Scientist: The surface this minibinder covers on the Cyanophyceae tail fiber protein is partly helical but mostly loops.

The target reads: MTQETETNLETTALPVIQGVPIGTILPYGGDVYASSVRVSLANQGWLVCDGEQYDVTDYPDLSQVIGFFFGGNLRNQFNVPDLRGMFLRGVDGGAGKDPDAKSRVALVNGGNTGDNVGSYQQDEFKTHNHKIMLWPRSFRGADGDDKPYDNQGSVDGSTSDSGGNETRPKNIYVNYIIKAKNV

The starting binder, 93 residues long, reads: SVIALVIVNGALQVVTNNGPEDYKKEMFKAYIEELIEAKKDGEFDDVEEEEIEEFIEDLKDVDLDEDDFEENVEEAKKIIKKFLKKVKENEEQ

The predicted pose of the binder on its target:
């Protein structure tokens, strides 16, 4: 009876090259709208983070890591994250750096909320105010009667519009990809 | 099966989620429905039918709409973790 040790150097003598963990999200500089790029990424085990829905059985490892965090049908289909036009933020995890962590919502129905991976948070201004002084204007009536416009101090005014369509830092577009398979 | 495992882990995540109560209640009910359908689809091949039925009935008995929401969440969590442990033991054997 001979016992043969694995001798082809696949596991014992060659360096183990471990890929990144399943579920790793990375920025990617290639044009994912080119089908040749998407095919190349898929052949390397990467999916584009565009919110696409996949069968659990086609991506069993990814589905076990991210489940329905980013939505799905809660049965046999799950979504990859839709990170198009999104900034990423680390889960607060009780660190107290996101004061609104518990009020984060599901971007897609069935997805995660609160202080958990997959939750969404709309942009917002931090609370602020500005003190102004509004003085009633006066005008001379027909009989020289001077009356302030309104001296109760409830004169509502508004400024000209300022700013654009959203609150954001300077930024540069990349795509995001997620490790879905080991190949 | 992997589908069953993903559903059960999803239910666990919902009950451990620190998000809004109303959403947790809604999602918990949705997961129970999907567990029932997964059983009908045969997704629990390596678990005895009686164990699956007991698991689902135990979860249905937890009513997150009742008083003591946090206590009921902890009960649901215990039920799910117990089932996951049993499933993992069966796969290793």

Colleague: All structures and outcomes here are computed predictions, not measurements.

Scientist: Each variant alters the incumbent, the best binder so far. What about I to F at position 3, I to H at 7 and A to L at 30?

Colleague: It ranks far lower, with no reliable placement on the target. In binder helix 1, I3 touches target V56, T57 and N76, and I7 meets target R75; A30 in helix 2 grazes target L74. Added bulk may be responsible.

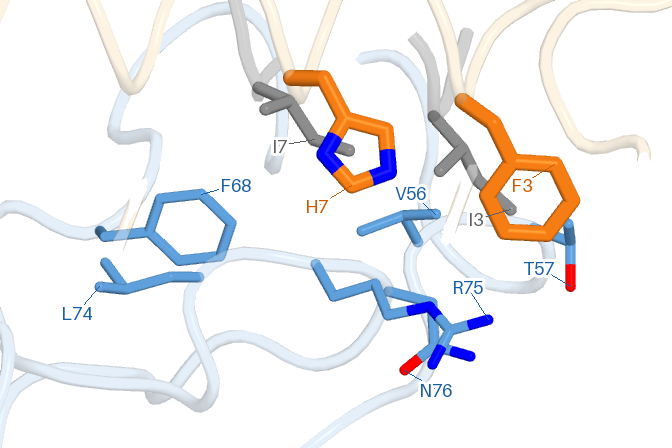
I to F at position 3 and I to H at 7 near target V56 and R75, with old side chains gray, new orange and target residues blue. Only one of the repeated predictions is pictured each time, with dashes for its possible hydrogen bonds; the discussion ignores those that don't recur across predictions.

Scientist: L to M at position 5, N to M at 17 and M to Q at 27?

Colleague: Predicted binding is far worse, and the pose uncertain. Binder L5 is peripheral, but methionine cannot replicate loop residue N17's hydrogen bonds to target T113 and N116. Glutamine also adds polarity where binder M27 lies against target L74 and G110.

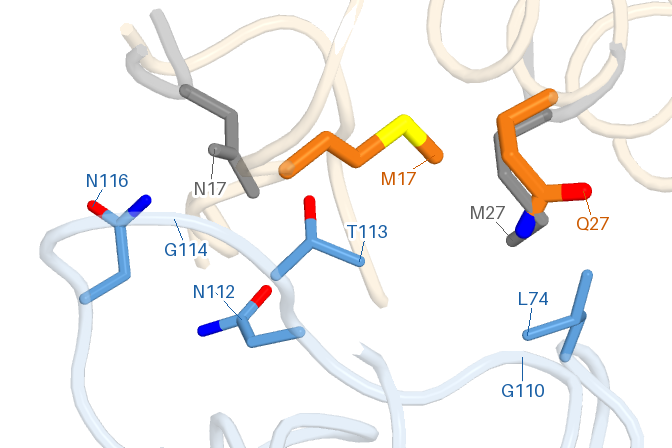
N to M at position 17 and M to Q at 27, overlaid on the incumbent's pose near target L74, T113 and N116.

Scientist: L to P at position 5, Q to L at 13 and Y to W at 31?

Colleague: It underperforms badly in silico and docks unconvincingly. Proline may break helix 1, though the swaps also alter binder Q13, against target F69, and binder Y31, against target F68 and L74.

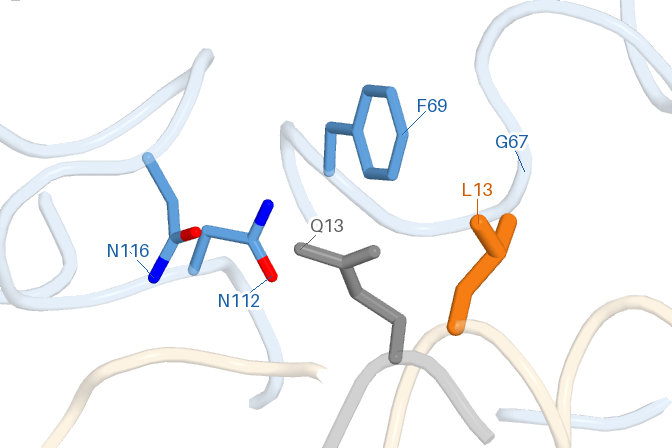
Q to L at position 13 near target F69 and N112.

Scientist: Q to M at position 13 and P to R at 20?

Colleague: This ranks far lower, without a dependable pose. Binder Q13 loses its amide beside target F69, and a long, charged side chain replaces the loop proline resting on target T113. Either could matter.

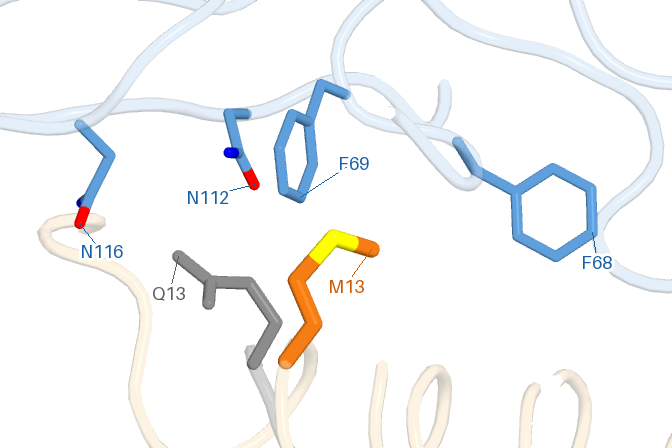
Q to M at position 13, overlaid on the incumbent's pose near target F69.

Scientist: V to A at position 2, I to L at 7 and M to R at 27?

Colleague: It is predicted to bind far worse. Alanine scarcely reaches valine's target partners, V56, P60 and Q64, and position 7 shifts from target R75 to L74. Binder R27 adds a hydrogen bond to target G110's backbone, but binder N17 loses those to target T113 and N116. The losses probably dominate.

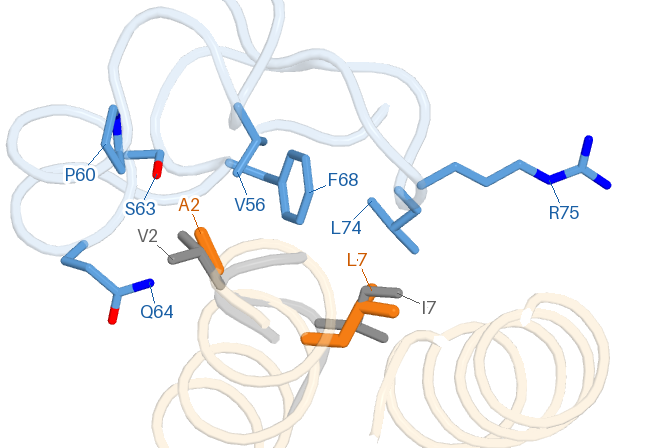
V to A at position 2 and I to L at 7 near target V56, P60 and L74.

Scientist: Q to Y at position 13 and G to N at 19?

Colleague: The pair ranks far lower, its placement unresolved. Tyrosine may crowd target F69, or the binder's loop may need glycine's flexibility where it skims target K102, T113 and G114.

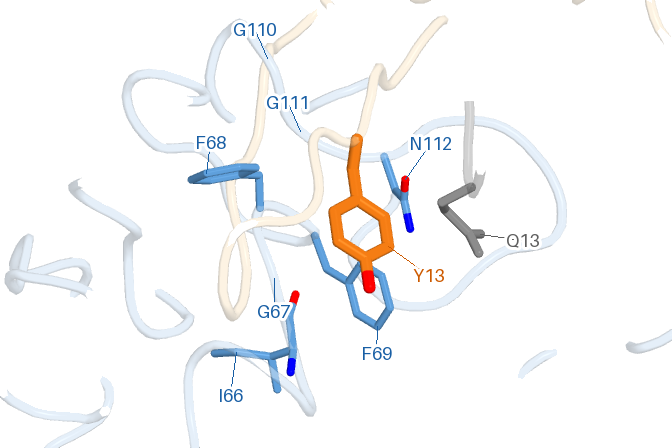
Q to Y at position 13, overlaid on the incumbent's pose near target F69.

Scientist: Q to N at position 13, P to L at 20 and E to D at 43?

Colleague: It far outperforms the start in silico and becomes the incumbent. Binder N13 still touches target F69 and adds a hydrogen bond to N112. Leucine, which has the backbone NH that proline lacks, makes a backbone hydrogen bond to target T113. Binder N17 loses two hydrogen bonds, but N18's backbone now bonds to target D115 and N116. Binder D43 has no steady contact, so the new network is the likelier cause, though no swap is isolated.

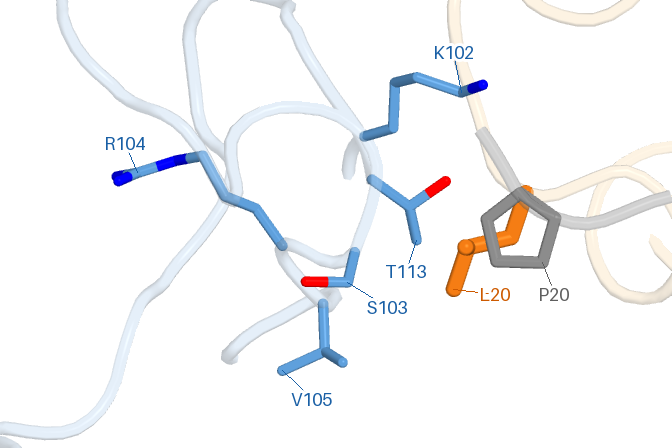
P to L at position 20 near target V105 and T113.

Scientist: I to M at position 7 and Y to H at 23?

Colleague: This ranks higher, and both swaps carry forward. Binder M7 keeps the contact with target R75. H23 in helix 2 still rests on target T113 and bonds to G111's backbone, but not G110's. Binder V6 regains target Q64, while binder N13 loses its bond to target N112. These contacts don't clearly explain the gain.

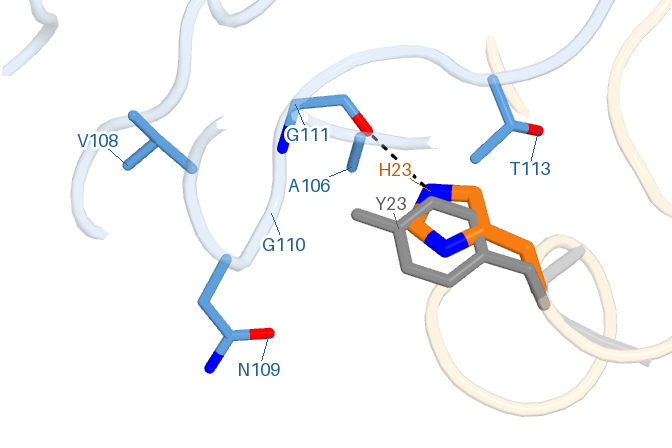
Y to H at position 23 near target G110, G111 and T113.

Scientist: N to D at position 18 and M to L at 27?

Colleague: Predicted binding is far worse, with no trustworthy pose. Aspartate brings negative charge beside target D115, and branched leucine may fit target L74 and G110 less well than flexible methionine.

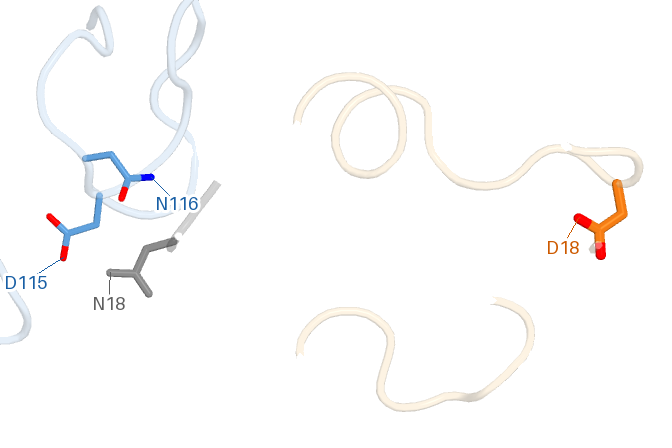
N to D at position 18, overlaid on the incumbent's pose near target D115 and N116.

Scientist: N to D at position 18 with D to G at 67?

Colleague: It ranks about level, so the incumbent stays. Binder D18 keeps the backbone bonds, and its salt bridge with target K102 may offset repulsion from target D115. Binder position 67 makes no lasting contact. That points to leucine as the previous variant's problem.

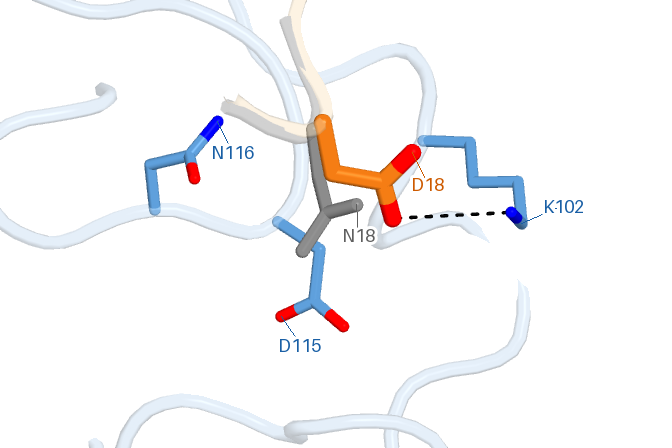
N to D at position 18 near target K102, D115 and N116.

Scientist: N to Q at position 18 and L to P at 20?

Colleague: That underperforms in silico. Both positions now only brush the target, losing their backbone bonds to its T113, D115 and N116, and binder H23 loses its bond to target G111. The loop seems less anchored.

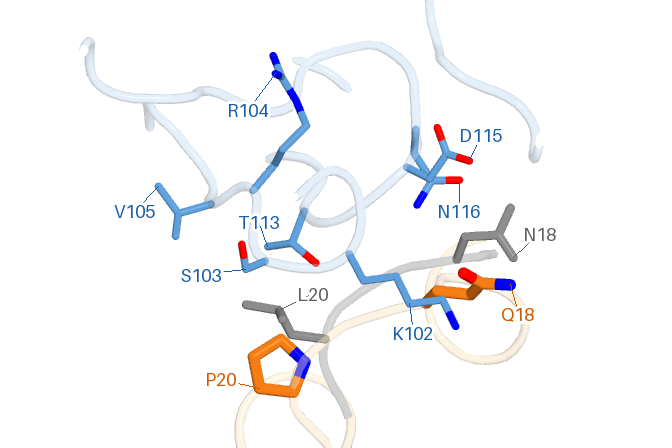
N to Q at position 18 and L to P at 20 near target T113, D115 and N116.

Scientist: V to I at position 2, N to D at 18 and M to L at 27?

Colleague: It ranks far lower and cannot be placed reliably. Replacing methionine beside target L74 is again my suspect, although isoleucine also adds bulk near target P60.

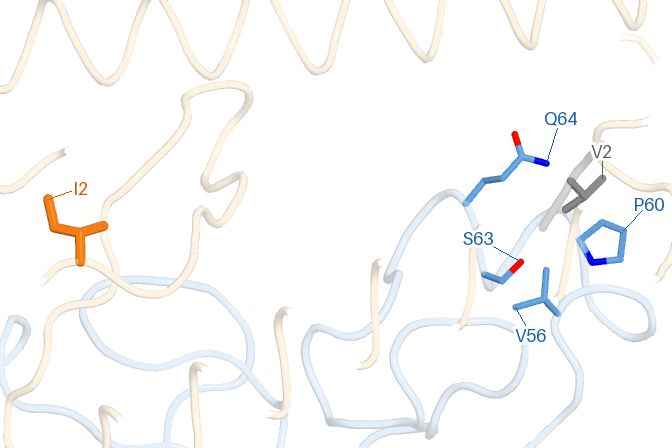
V to I at position 2, overlaid on the incumbent's pose near target V56, P60 and Q64.

Scientist: I to F at position 3, N to Q at 18 and H to Y at 23?

Colleague: This is predicted to bind far worse. Binder F3 keeps isoleucine's partners, Q18 bonds to target N112 and T113, and binder Y23 regains target G110. Yet the backbone bonds from binder positions 18 and 20 disappear, and side-chain bonds apparently don't compensate.

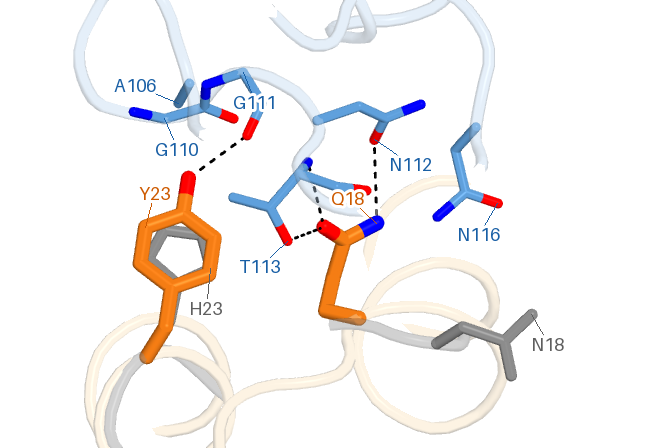
N to Q at position 18 and H to Y at 23 near target G110, N112 and T113, with the incumbent overlaid on the variant's pose.

Scientist: V to I at position 2, N to G at 17 and N to D at 18?

Colleague: It ranks lower. Binder I2 keeps valine's partners, though I3 loses target V56. Glycine gives up binder N17's hydrogen bond to target N112 and most of its contact with N116, plausibly loosening the loop.

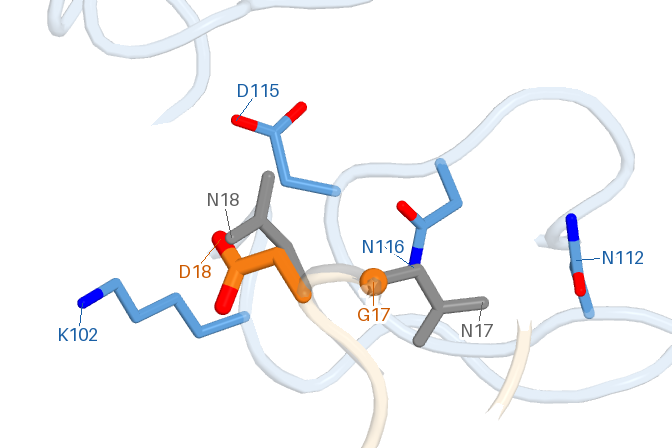
N to G at position 17 and N to D at 18 near target N112, D115 and N116.

Scientist: E to K at position 37 and A to G at 38?

Colleague: It underperforms heavily in silico, with no settled pose. Both helix 2 residues only graze target R75 in the incumbent. Lysine might repel that arginine, and glycine might weaken the helix.

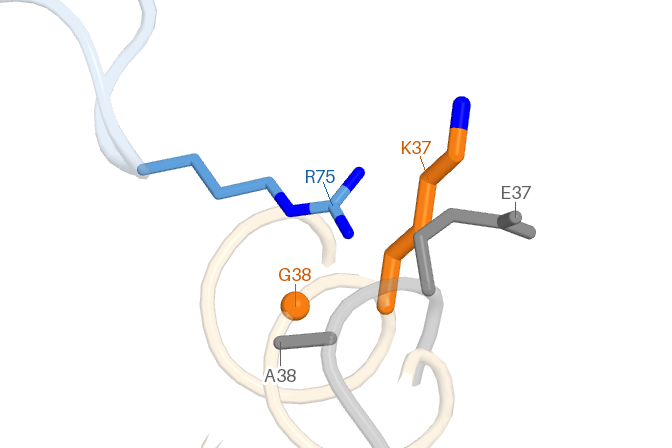
E to K at position 37 and A to G at 38, overlaid on the incumbent's pose near target R75.

Scientist: L to H at position 20, H to L at 23 and A to T at 38?

Colleague: The variant ranks far lower, its docking uncertain. Leucine cannot make binder H23's hydrogen bond to target G111, histidine may sit poorly on target T113, and threonine suits helices less than alanine. Any could contribute.

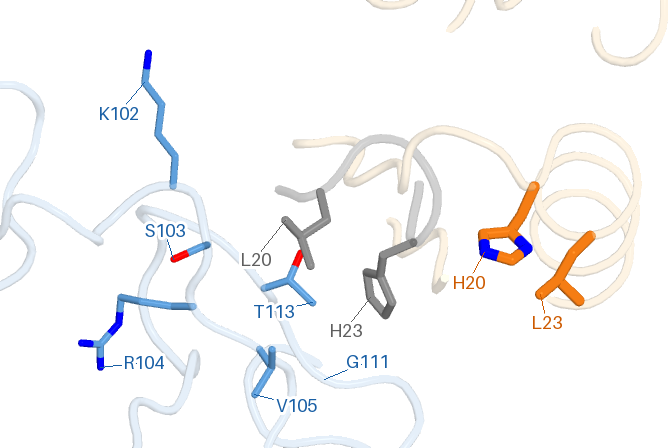
L to H at position 20 and H to L at 23, overlaid on the incumbent's pose near target G111 and T113.

Scientist: Which design comes out best?

Colleague: The one carrying M7, N13, L20, H23 and D43, which ranks far above the start and has a confidently predicted interface: SVIALVMVNGALNVVTNNGLEDHKKEMFKAYIEELIEAKKDGDFDDVEEEEIEEFIEDLKDVDLDEDDFEENVEEAKKIIKKFLKKVKENEEQ

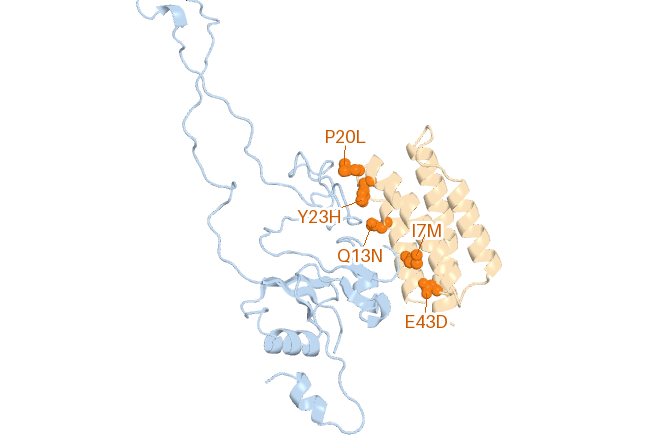
The final complex, with the target pale blue, the binder pale orange and changed side chains as orange spheres.

Scientist: So what does this target want?

Colleague: The predictions favor hydrophobic binder residues V2, I3 and V6 on the target's helical patch around V56, with binder M27 and Y31 against target L74. Target R75 takes packing from binder M7 and salt bridges from binder D41 and D43.

Along the target loop from G111 to N116, they favor hydrogen bonds from binder N17 and H23 and from the backbones of N18 and L20, with compact, polar asparagine at binder position 13.

They disfavor replacing binder M27 or N17, glutamine at 18, proline at 20, and helix breakers within helices. Those cautions are inferences, because every swap comes with others.